Client: The target is a eukaryotic ATP synthase F1 complex delta/epsilon subunit N-terminal domain-containing protein, with this sequence: MFRSVVMRAARTALRAEEAAASDPAFATKLKFNFSIPSTPIYAAAPVRMVIVPGASGVFGVLKDHVPTTAAMKPGVVQIQENEGETELKQYFVSGGFAFVKPDSSLDIQAVEAVKLEDLDVEAVKKGVANYSALVSSTTDEKEKAQAEIGLEVYQAMAAALNAA

The starting minibinder is: MIEEEFEEVEEEIEEKFPDNELGEEFIQFIRRIETELEVENDEEYLKKFLKVLRKMLKEIEEYFEYQRKQQ

Consultant: Every structure and outcome here comes from a computed prediction, and none has been confirmed by experiment.

Client: What happens with histidine in place of Ile33, in the binder's second helix?

Consultant: Predicted binding is essentially unchanged from the parent, the best design so far, so isoleucine stays. Both side chains rest against the target's Val111, which suggests that this contact tolerates a more polar ring.

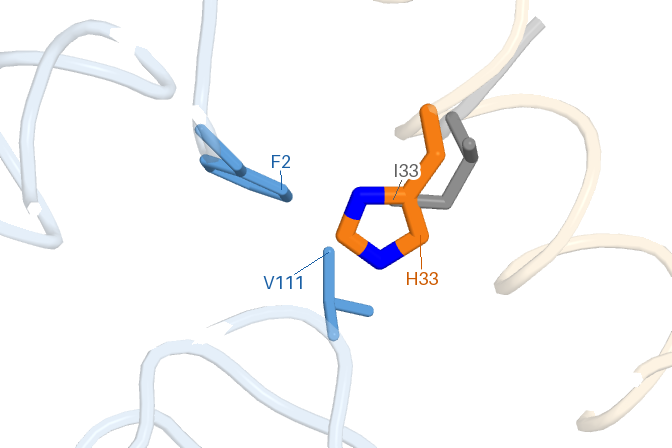
Histidine in place of binder Ile33 near target Phe2 and Val111, with the old side chain gray, the new one orange and target residues blue. Dashes in these pictures mark polar contacts in a single prediction; some don't hold up in repeat predictions, and the text doesn't count them.

Client: And methionine in place of Glu25, in the same helix?

Consultant: This candidate scores level with the parent and is not kept. Glutamate only grazes the target's Ala71 and Phe97, and methionine grazes those and Ala55. The position is probably too peripheral for a nonpolar side chain to bury much surface.

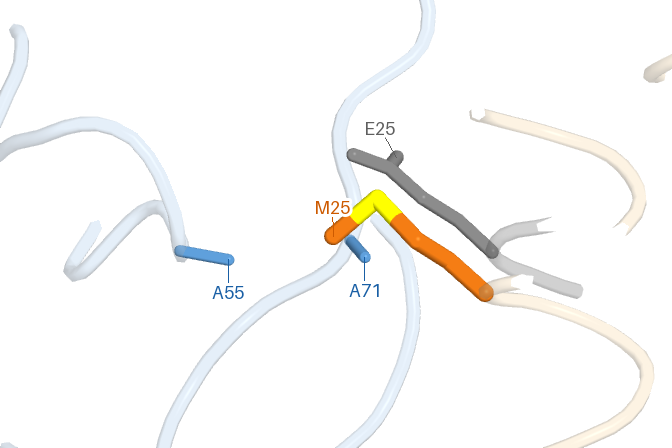
Methionine in place of binder Glu25, with target Ala55 and Ala71.

Client: What about leucine in place of its neighbor, Phe26?

Consultant: Predicted binding is weaker, so phenylalanine remains. Leucine still meets the target's Phe97, but a smaller aliphatic group may fit that ring less well than another ring does. Elsewhere, binder Tyr45 loses its hydrogen bond to target Glu112, and binder Phe49 comes off target Pro37.

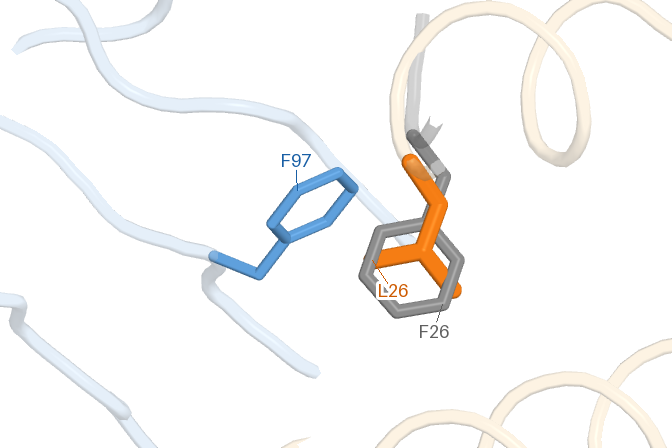
Leucine in place of binder Phe26, with target Phe97.

Client: In the binder's third helix, how does glutamine in place of Val52 fare?

Consultant: It scores above the parent and becomes the new one. Glutamine retains valine's packing against the target's Pro37 and Gln109 and adds a hydrogen bond to the backbone of Ala110. The likely benefit is an amide that reaches a polar group on a target strand, which valine cannot bond with. Binder Glu38 also gains contact with target Lys142, while binder Met56 leaves target Phe97.

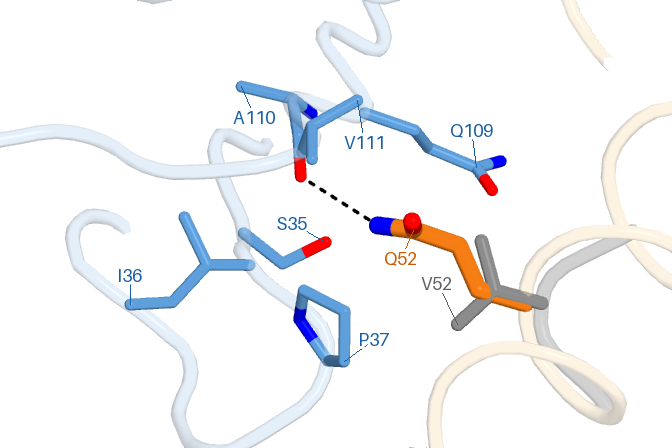
Glutamine in place of binder Val52, with target Pro37, Gln109, Ala110 and their neighbors.

Client: Further along that helix, what does glutamine in place of Glu59 do?

Consultant: By the model, it is about as likely to bind as the parent, which stands. Glutamate lies against the target's Phe99 and forms a salt bridge with Lys101, but also sits near the negative Asp107. Glutamine keeps the Phe99 contact, gives up the bridge and hydrogen-bonds to Asp107. Losing an attraction and relieving a repulsion may roughly cancel.

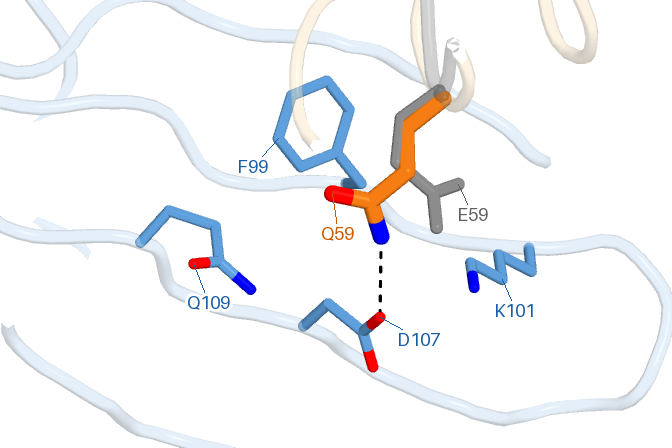
Glutamine in place of binder Glu59, with target Phe99, Lys101, Asp107 and Gln109.

Client: Suppose the binder has asparagine in place of Gln52?

Consultant: That scores below the parent, so glutamine is retained. Asparagine has the same amide on a side chain one carbon shorter. It loses the bond to the target's Ala110 backbone and only brushes Pro37 and Gln109, so reach seems to matter. The whole binder shifts too, making some new contacts while its Tyr63 leaves target Thr68 and Thr69 and its Tyr66 leaves target Pro67.

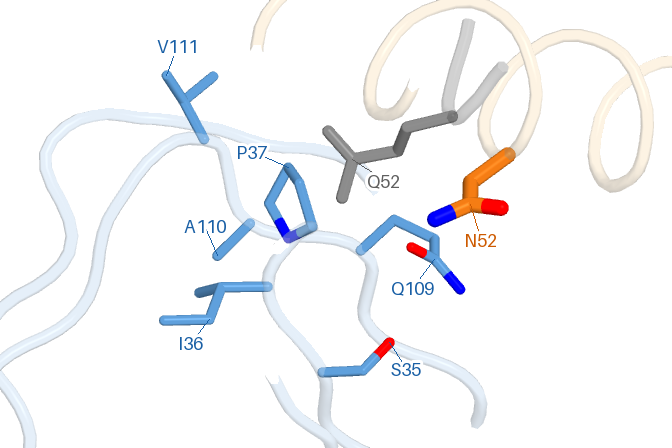
Asparagine in place of binder Gln52, with target Pro37, Gln109, Ala110 and their neighbors.

Client: And tryptophan in place of the binder's Glu59?

Consultant: Predicted binding is weaker, and the substitution is dropped. The large ring spreads over the target's Phe99, Lys101, Asp107 and Gln109, without the salt bridge. Farther away, binder Thr35 loses its backbone hydrogen bond to target Gln146, and binder Glu38 leaves target Lys142. Since glutamine gives up the bridge at no apparent cost, the trouble is more plausibly a bulky ring among charged groups.

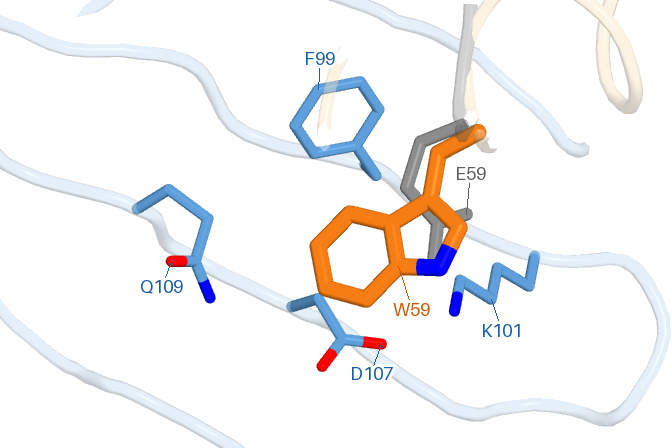
Tryptophan in place of binder Glu59, with target Phe99, Lys101, Asp107 and Gln109.

Client: What comes of leucine in place of Glu3, in the binder's first helix?

Consultant: The model makes this candidate more likely to bind, and it becomes the parent. Neither residue has a consistent contact with the target, so the interface does not explain the gain. Leucine might favor the helix or ease repulsion in a glutamate-rich stretch, but that is conjecture.

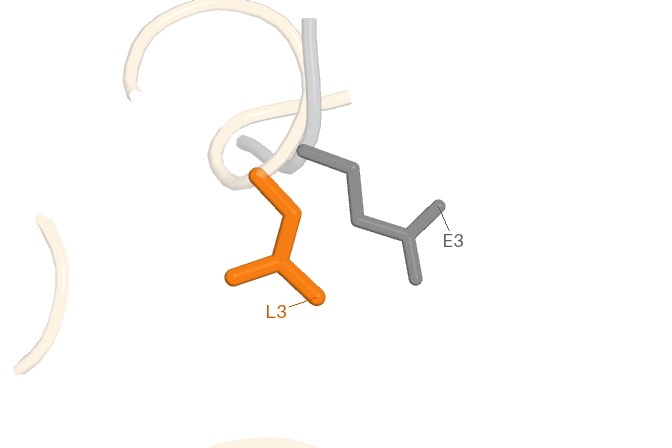
Leucine in place of binder Glu3, with no target residue close enough to be drawn.

Client: Back in the second helix, how about isoleucine in place of Arg32?

Consultant: It scores far below the parent, which keeps its arginine. That long side chain lies along the target's Ile149 and ends in a salt bridge with Glu152. Isoleucine preserves only the nonpolar contact, so the missing charge pair is the likely cause. Added contacts elsewhere, with target Phe97 and Ala71, do not compensate.

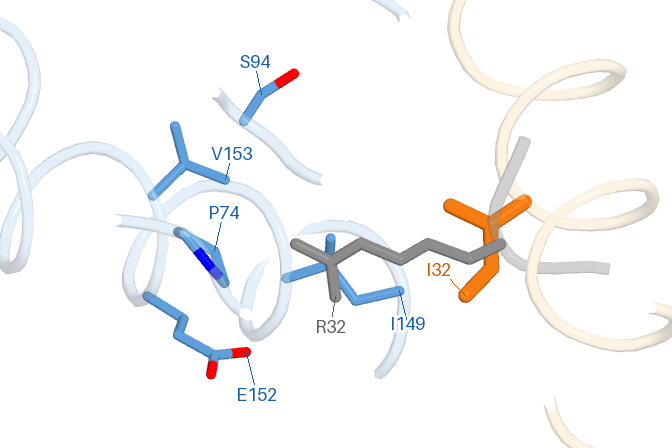
Isoleucine in place of binder Arg32, with target Ile149, Glu152 and nearby residues.

Client: What does tyrosine in place of Leu22, in that same helix, give?

Consultant: Much weaker predicted binding, so leucine stays. Both residues touch the target's Thr69. Binder Glu25 gains contact with target Ala71, and binder Lys55 loses target Gln109. These small changes hardly account for such a drop, though the longer, rigid ring may not fit leucine's space.

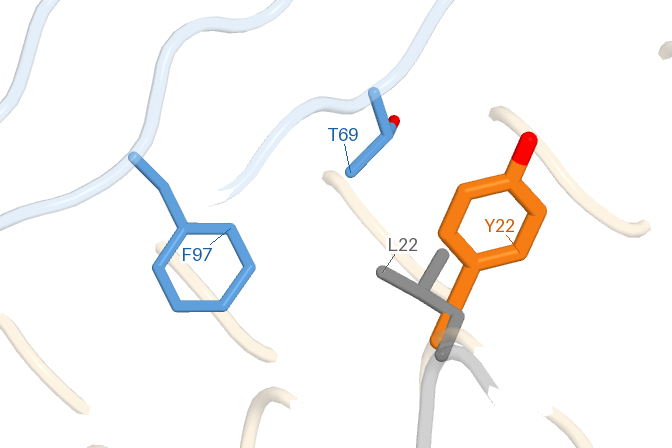
Tyrosine in place of binder Leu22, with target Thr69 and Phe97.

Client: With Leu3 now in the parent, what about glutamine in place of Glu59?

Consultant: Again there is no real difference in predicted binding, and glutamate remains. Here glutamine packs against the target's Phe99 and Lys101 and hydrogen-bonds to Asp107 and Gln109. These neutral bonds appear to be an even trade for a salt bridge with a like charge beside it.

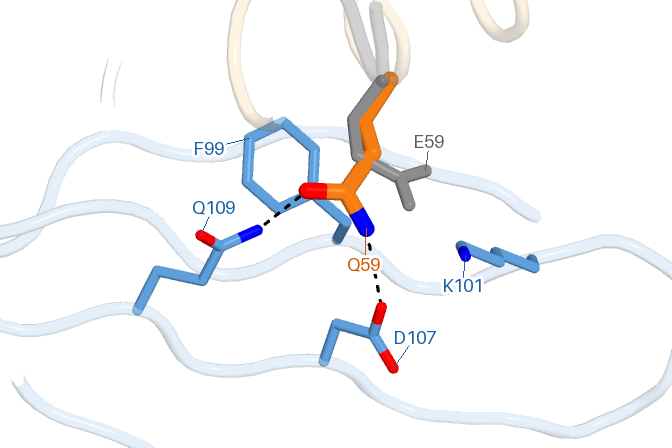
Glutamine in place of binder Glu59 in the Leu3 parent, with target Phe99, Lys101, Asp107 and Gln109.

Client: And leucine in place of the binder's Arg32?

Consultant: This candidate is far less likely to bind, by the model, and is set aside. Like isoleucine, leucine keeps the target's Ile149 but cannot pair with Glu152. Binder Thr35 also slips off target Ile149. With differently branched side chains faring alike, the loss of arginine's charge and reach is a better explanation than branching.

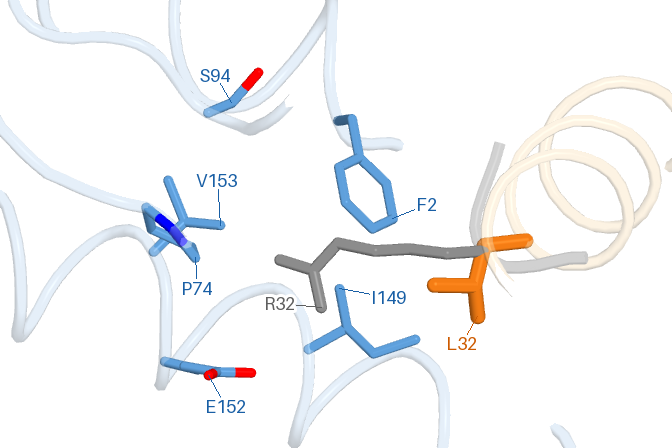
Leucine in place of binder Arg32, with target Ile149, Glu152 and nearby residues.

Client: How does methionine in place of Phe49, in the third helix, compare?

Consultant: Predicted binding is stronger, and methionine is carried forward in the new parent. It touches the same target residues as phenylalanine, Pro37 and Val111, so the contacts alone give no reason. A flexible nonpolar chain may settle against them more comfortably than a rigid ring.

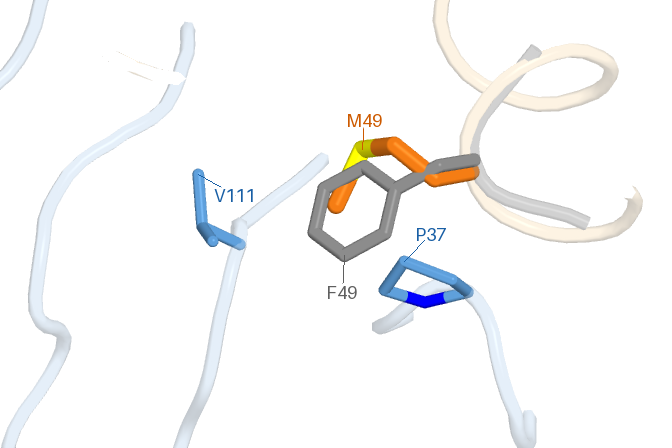
Methionine in place of binder Phe49, with target Pro37 and Val111.

Client: What about isoleucine in place of Thr35, in the binder's second helix?

Consultant: It scores about the same as the parent, so threonine is left in. Both pack against Ala145, Gln146 and Ile149 on a target helix, and both hydrogen-bond to Gln146. That bond comes from the binder's backbone, which probably explains why the hydroxyl is dispensable.

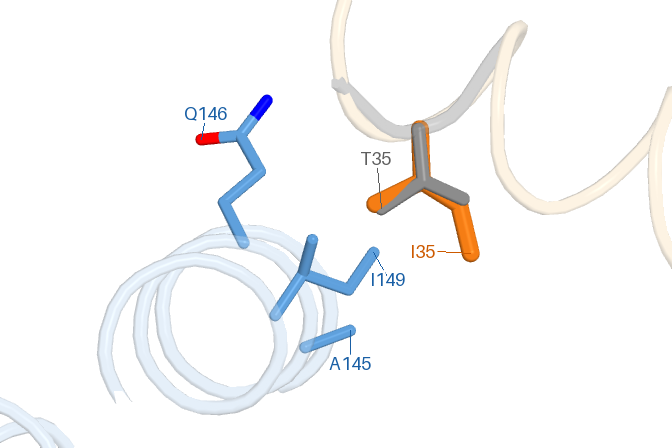
Isoleucine in place of binder Thr35, with target Ala145, Gln146 and Ile149.

Client: In the parent carrying Met49, what happens with tyrosine in place of Leu22?

Consultant: It again scores far below the parent and is discarded. This time tyrosine only skims the target's Thr69, while binder Glu25 once more picks up target Ala71. The drop occurs whether or not the Thr69 contact holds, so a poor fit of the ring remains the more plausible reading.

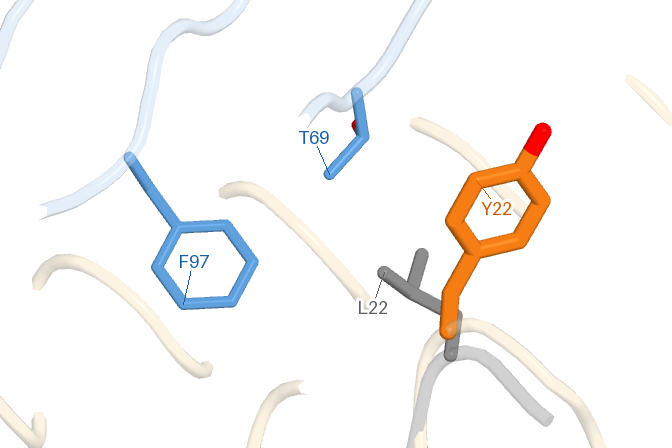
Tyrosine in place of binder Leu22 in the Met49 parent, with target Thr69 and Phe97.

Client: And aspartate in place of Glu38, at the end of the binder's second helix?

Consultant: By the model, it is less likely to bind, so glutamate stays. In this parent, glutamate packs against the target's Lys142 and forms a salt bridge with it. Aspartate has the same charge but makes no lasting target contact, presumably because it is too short. Binder Tyr45 also loses its hydrogen bond to target Glu112.

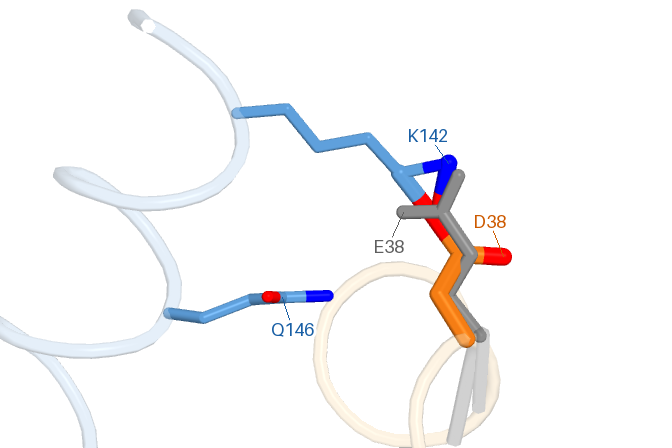
Aspartate in place of binder Glu38, with target Lys142 and Gln146.

Client: What does tryptophan in place of Phe29, midway along that helix, do?

Consultant: Predicted binding is much weaker, and phenylalanine is kept. Both rings lie against the target's Gly96, Phe97 and Val111. With tryptophan, other binder residues gain contact with target Phe97 and Ala71, but binder Thr35 and Glu36 lose target Ile149, and Thr35 also loses Ala145. The larger ring may be levering this stretch away from the target's helix.

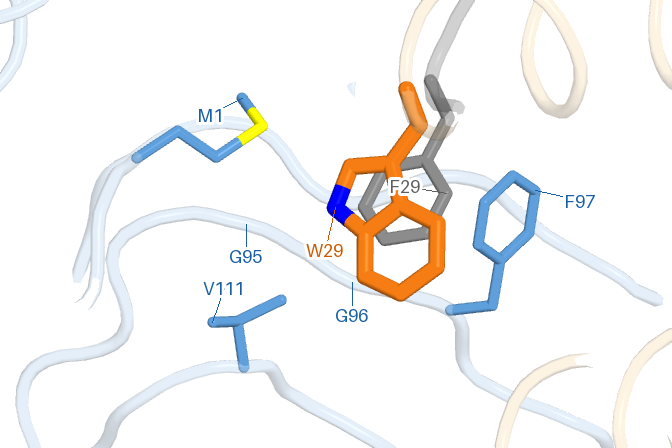
Tryptophan in place of binder Phe29, with target Gly96, Phe97, Val111 and nearby residues.

Client: Which design is best overall?

Consultant: The one with leucine in place of Glu3, methionine in place of Phe49 and glutamine in place of Val52. It scores far above the starting design, and its interface is predicted with confidence. Its sequence is: MILEEFEEVEEEIEEKFPDNELGEEFIQFIRRIETELEVENDEEYLKKMLKQLRKMLKEIEEYFEYQRKQQ

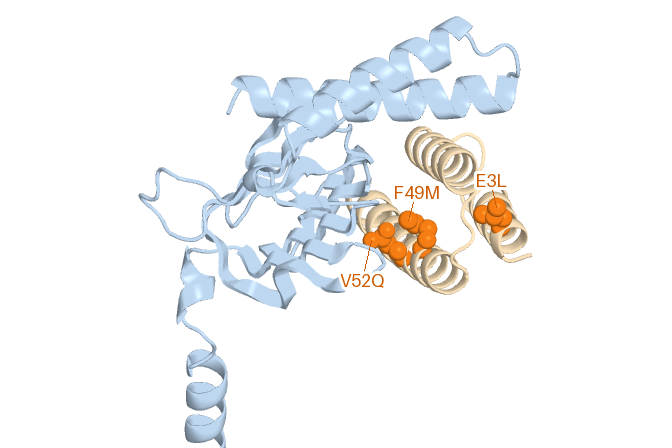
The final complex, with the target pale blue, the binder pale orange and the side chains that differ from the start as orange spheres.

Client: So what does this target want from a binder?

Consultant: The predictions favor a closely fitted nonpolar center on the binder's second and third helices. That means Phe26 and Phe29 against target Phe97, Met49 against target Pro37 and Val111, and Leu22 by target Thr69. Binder Tyr45, Met56, Ile60, Tyr63 and Tyr66 extend the interface, though they are never varied here.

Around that center, the predictions favor polar side chains long enough to reach their partners: binder Arg32 to target Glu152, binder Glu38 to target Lys142, and binder Gln52 to the target's Ala110 backbone. Leucine is also favored at binder position 3, away from the target. Binder positions 25, 33 and 35 tolerate the alternatives tried, and 59 takes glutamate or glutamine.

On these predictions, avoid oversized rings at binder positions 22, 29 and 59, shrinking Phe26 to leucine, shortening Glu38 or Gln52, and above all trading Arg32's charge for nonpolar packing alone.